# A minibinder for a DUF5615 family PIN-like protein

The target is a DUF5615 family PIN-like protein from Saprospirales, possibly a single domain of the full protein. The site includes one of its strands and the neighbouring helices and loops.

Target sequence: MLKFVVDTQLPRKLSDKLDELGADSIHVSHYLAGHLFDDIEIKEIAIGQDRIIVSKDADFHNHFVLKGSPPKILLLKVGNISNKELLRFIELHYPDIFSFFEQGNNMIVIDRQSIAVYR

Starting minibinder, 70 residues: VNYRLLIDRRDDGSAEIIITSPDGRWVADIPRAFVRELHELIRRASSAAELLAALRRRFPGVRIRRADDQ

The two are predicted to dock like this:
């Protein structure tokens, strides 16, 4: 079972969808004042609870390139996307996301055209 | 998804990338010195062909080989 923490910029509905797909997901709004969390606080949660960060923010890509894991990262490069399209996108790709993280990969960067898997 | 990338960063800082598309599968070995630029090329490419061309253009000495499944 994968564990996630979903960043402020993504909707709570995404975290709910991940739970429906069999994950253990929290959105940062789970925490009091979670909407004010910066990248440092989200990384601390992810490391402390062994959760994969789900984000659209390229700063997490830069962190991984420079420092590696932990934390593990699911980076969604989906641009302007409706919530409905976002939920369908994650549902479509979740089997691959699950398989790649279970194989021990540390970052997945996914958009409509490609999936990039980093060890 | 038009193509998939597997990026394996080695202990010495070099990287192996495996590019898989409907048209084929390629393996490239990226020296440590070029790994940061690799991430920019990956970010900009919208197809396996574009990525392969960018790798050859930016890293003229890069070894890219076709990897057929066995």

All structures and binding effects described here are computed, and none has been measured. Each trial makes one substitution in the baseline, the best design up to that point.

## The paired strands and the binder's N-terminus

What happens with L to W at position 5?

The design ranks worse. L5, in the binder's first strand, forms backbone hydrogen bonds with target I115 and V117 and rests against A116. The variant cannot be placed reliably, so its contacts are unknown, but tryptophan may be too bulky where the strands meet.

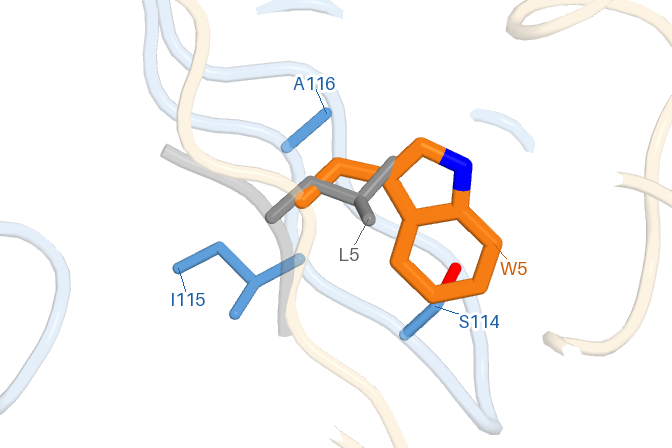
L to W at position 5 near target S114, I115 and A116, with the old side chain gray, the new one orange and target residues blue. Throughout, dashed lines are the polar contacts of just the one model drawn; the text follows the consensus of the predictions, so the two can differ.

How does I to E at position 7 fare?

Predicted affinity is lower. Binder I7 pairs its backbone with target V117 and R119, while its side chain meets A116 and Y118. The variant's pose is uncertain, though a charge plausibly sits badly among these largely nonpolar neighbours.

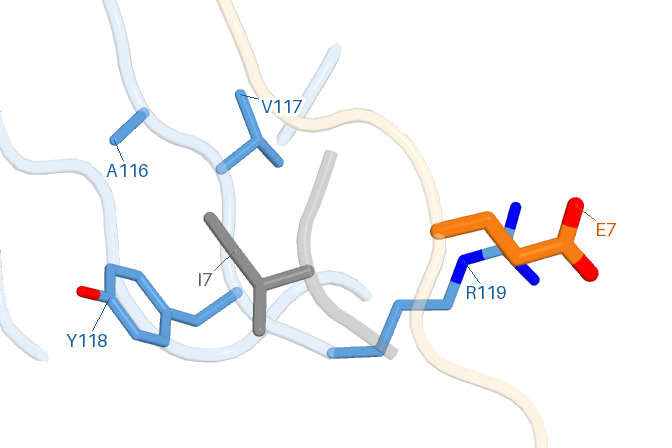
I to E at position 7, laid onto the earlier pose, with target A116, V117, Y118 and R119.

What does V to L at position 1 do?

Predicted affinity is essentially unchanged, so valine stays. In the binder's N-terminal loop, V1 touches target H93 and S114. The longer leucine also reaches Q113 and I115, to no apparent benefit.

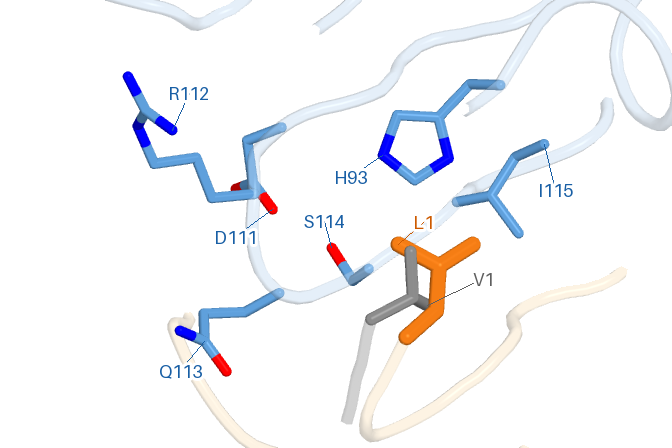
V to L at position 1, with target H93 and D111 through I115.

And V to E at position 1?

This ranks about the same too, and is not kept. Glutamate leaves target H93 and S114 and only grazes Q113. Since adding and removing contacts both matter little, this terminal side chain probably contributes little.

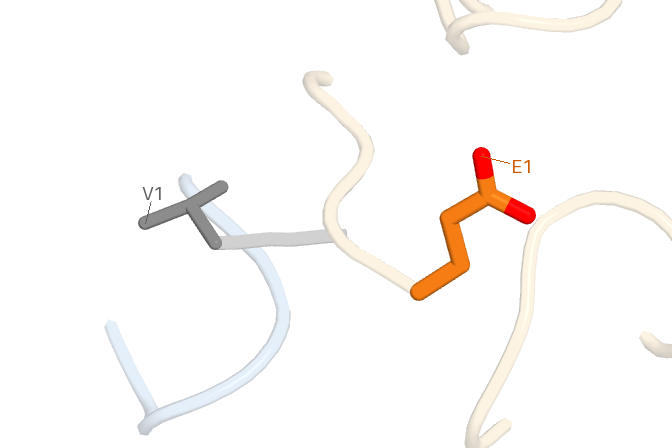
V to E at position 1, with the old binder laid onto the new pose and no target residue close enough to draw.

What comes of L to I at position 5?

No real change in affinity is expected, and leucine remains. Isoleucine, which is the same size, preserves the backbone bonds to target I115 and V117 and the contact with A116.

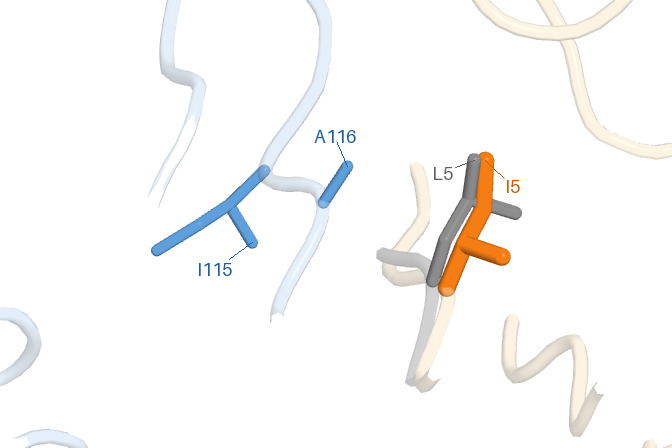
L to I at position 5, with target I115 and A116.

Does R to K at position 4 make a difference?

The design ranks level with the baseline, which keeps arginine. R4, in the binder's first strand, forms a salt bridge with target D96, whereas lysine lies against I115. Either the bridge is worth little or the new contact makes up for it.

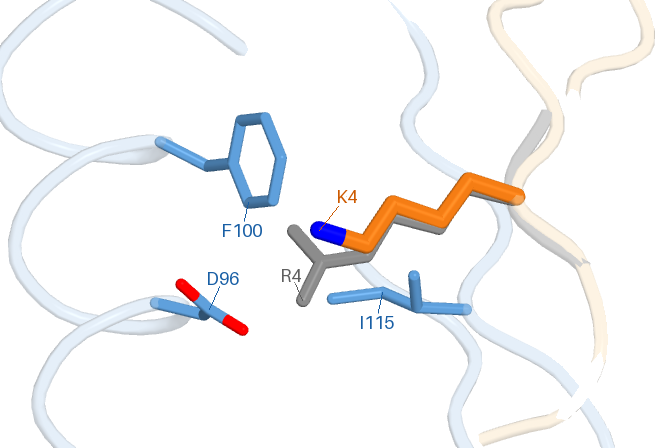
R to K at position 4, with target D96, F100 and I115.

How does L to I at position 6 compare?

Predicted affinity holds steady, and the baseline stands. Both side chains lean on target V117 from the binder's strand, so moving the branch point brings no new partner.

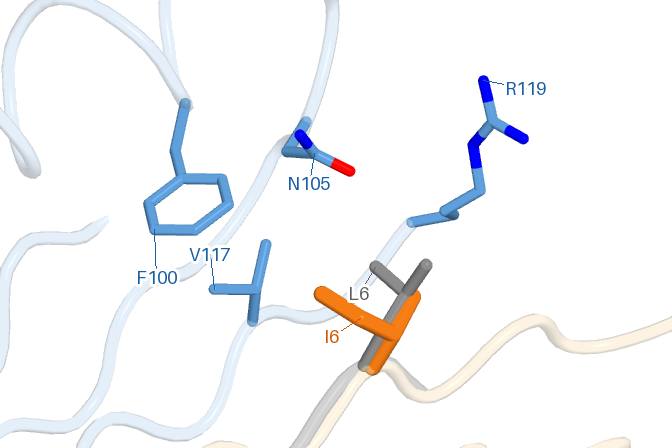
L to I at position 6, with target F100, N105, V117 and R119.

What about L to F at position 6?

This substitution is predicted to improve binding and enters the baseline. Phenylalanine retains target V117 and also reaches F100 on a nearby helix. The ring probably covers this hydrophobic patch more fully, although binder I7 loses its contact with target A116.

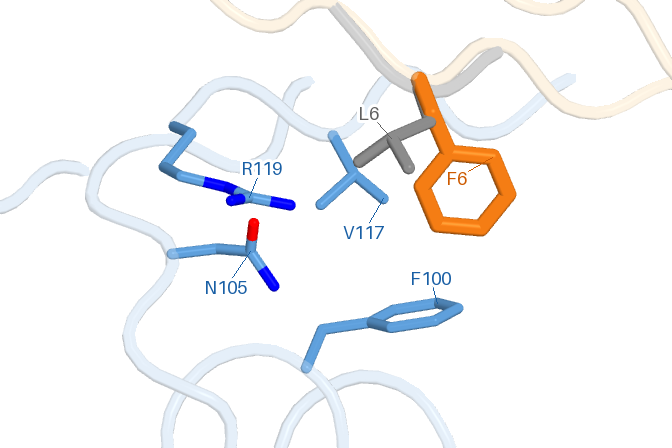
L to F at position 6, with target F100, N105, V117 and R119.

## The binder's helix

What follows from H to Y at position 39?

Predicted affinity increases, and tyrosine is carried forward. H39, in the binder's first helix, lies against target H61, V65 and Y118, and tyrosine keeps only V65 and Y118. Its larger, less polar ring may suit them better, but the contacts alone do not explain the gain.

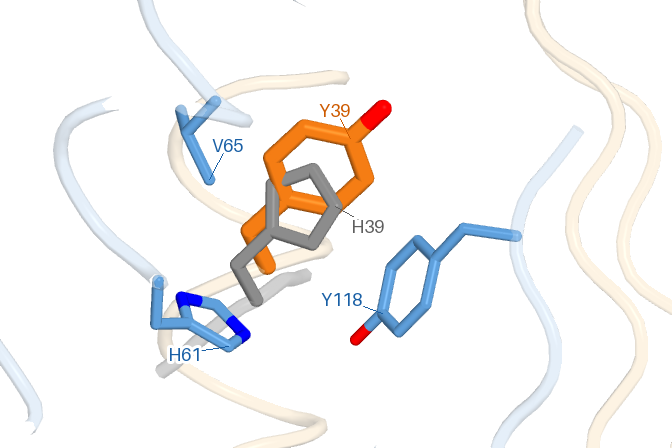
H to Y at position 39, with target H61, V65 and Y118.

## Along the strand pairing

What is the effect of N to R at position 2?

The ranking hardly moves, so asparagine stays. Both residues link the binder's terminal loop to target Q113 through a backbone hydrogen bond, which needs no particular side chain. Arginine also rests against Q113, with no evident reward.

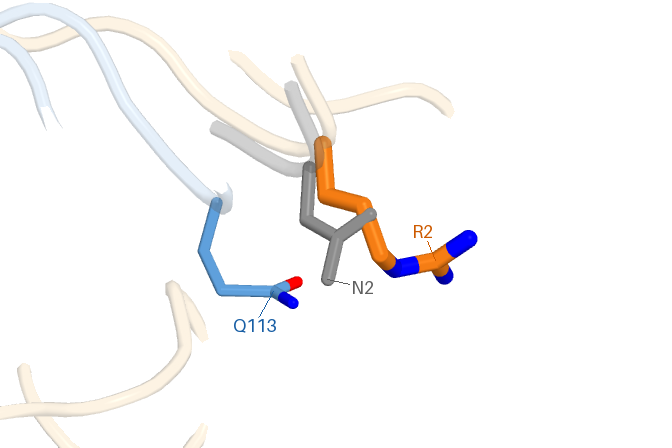
N to R at position 2, with target Q113.

How does the design respond to F to R at position 6?

Predicted affinity is far lower. The ring's contacts with target F100 and V117 disappear, and a positive charge arrives near the positive target R119. Binder R4 also loses its D96 salt bridge and its contact with I115. Lost hydrophobic contact and charge repulsion probably both contribute.

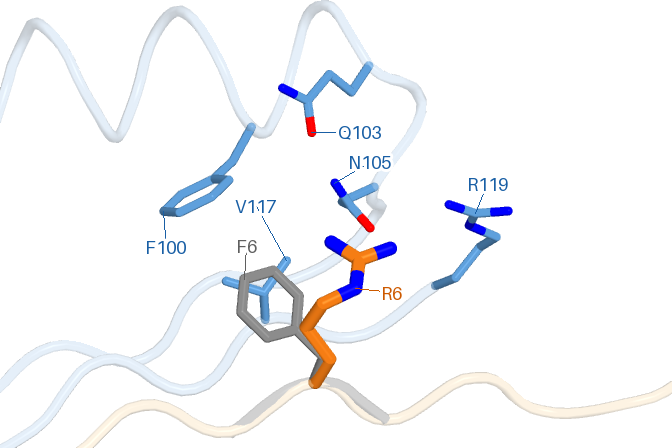
F to R at position 6, with target F100, Q103, N105, V117 and R119.

Where does L to V at position 5 leave the design?

It ranks better and becomes the baseline. Valine has the same backbone bonds to target I115 and V117 and the same contact with A116, so the contacts offer no explanation. With tryptophan ranking worse and isoleucine level, a smaller side chain may simply fit more easily.

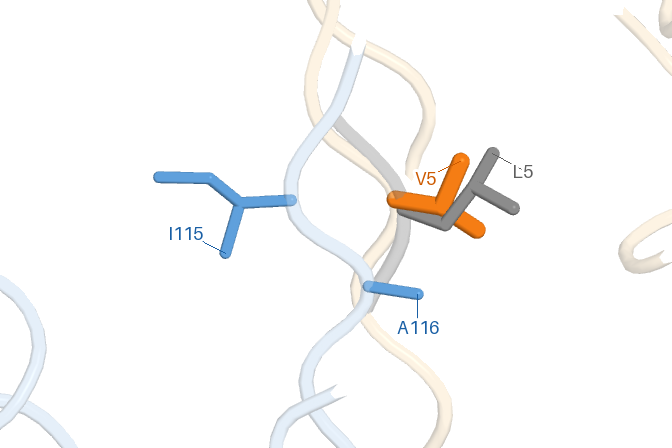
L to V at position 5, with target I115 and A116.

What does I to V at position 7 bring?

It is expected to enhance affinity, and is kept. Valine preserves the backbone bonds to target V117 and R119 and the contact with Y118, which binder I42 now touches as well. The shorter side chain, still nonpolar unlike glutamate, may let the binder's helix settle closer.

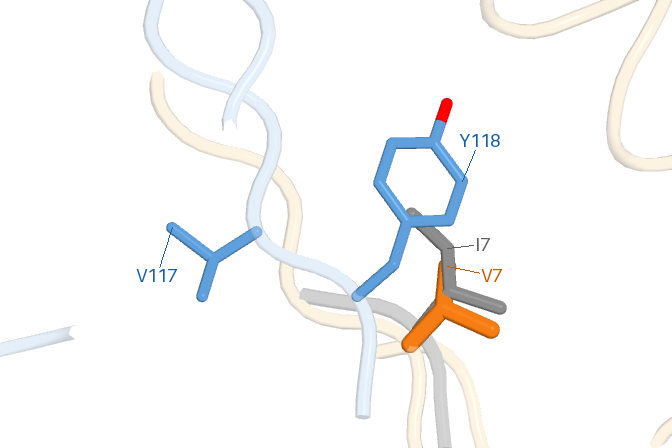
I to V at position 7, with target V117 and Y118.

## The helix near target H61

What happens with R to F at position 43?

Predicted affinity is higher, and phenylalanine joins the baseline. R43, in the binder's first helix, touches target H61 and has a hydrogen bond to K77 involving the backbone. Phenylalanine keeps both and adds close contact with A58, L75, K77 and V109. This largely hydrophobic pocket likely suits a ring better than a charged group.

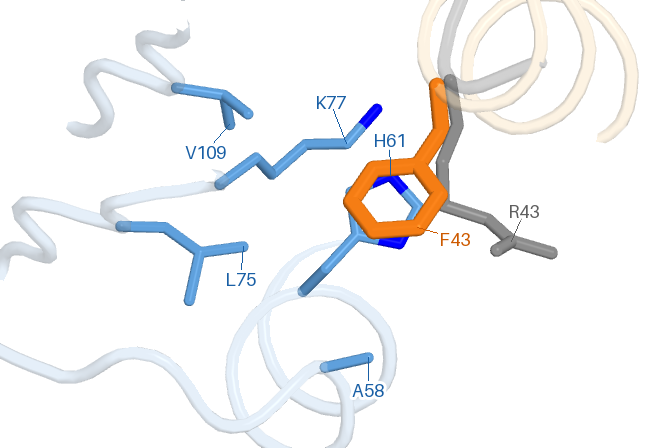
R to F at position 43, with target A58, H61, L75, K77 and V109.

## The first strand and terminal loop

What does F to R at position 6 do in this baseline?

It is predicted to impair binding, so phenylalanine remains. Arginine gives up target F100 and only brushes V117. No close approach to R119 appears this time, suggesting that losing the hydrophobic contact is costly in itself.

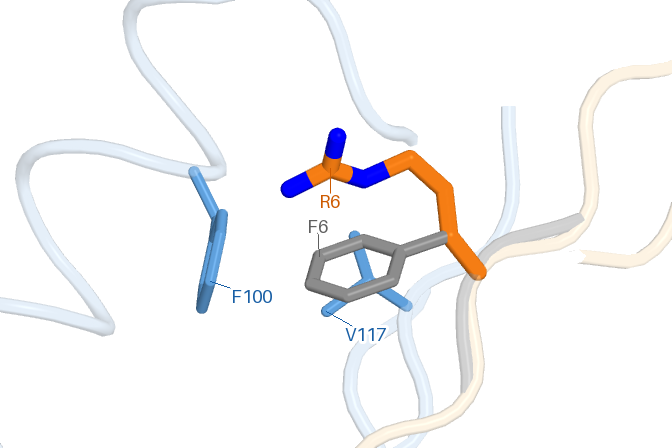
F to R at position 6, with target F100 and V117.

How does V to F at position 1 turn out?

Predicted affinity stays about the same, and valine is retained. V1 now touches target S114 and I115. The ring adds H93, I110 and Q113, while binder Y3 loses a contact with Q113. As with leucine, more contact at this terminus brings no clear gain.

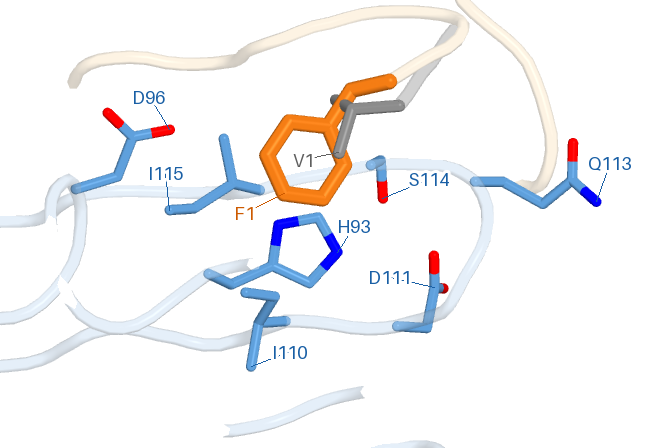
V to F at position 1, with target H93, D96, I110, D111, Q113, S114 and I115.

## The resulting interface

The best design overall is: VNYRVFVDRRDDGSAEIIITSPDGRWVADIPRAFVRELYELIFRASSAAELLAALRRRFPGVRIRRADDQ

It combines L to V at position 5, L to F at position 6, I to V at position 7, H to Y at position 39 and R to F at position 43. It ranks far better than the starting design, and its interface is modelled with confidence.

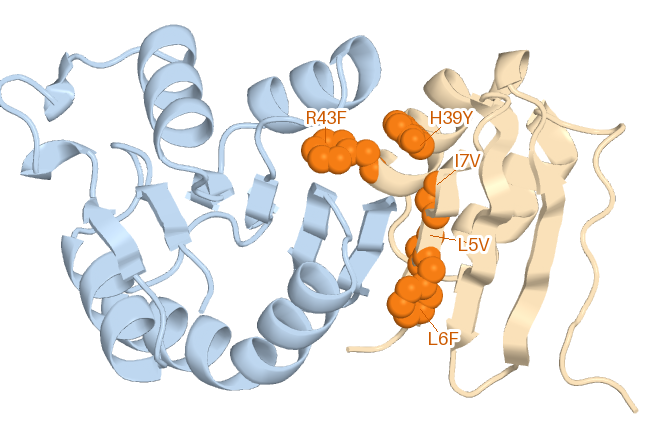
The final complex, with the target pale blue, the binder pale orange and the side chains that differ from the start as orange spheres.

What does this target want from a binder?

The predictions favor a strand that pairs its backbone with target Q113, I115, V117 and R119. Small, nonpolar valines do best at binder positions 5 and 7, beside target A116 and Y118. Between them, position 6 favors an aromatic ring that spans target F100 and V117. On the binder's helix, the preferred residues are tyrosine at position 39, against target F64, V65 and Y118, and phenylalanine at position 43, in the pocket lined by A58, H61, L75, K77 and V109.

Binder positions 1, 2 and 4 tolerate the substitutions tried, and the modelled salt bridge between binder D8 and target R119 is untested. The predictions argue against tryptophan's bulk at position 5, a negative charge at position 7 and a positive charge at position 6.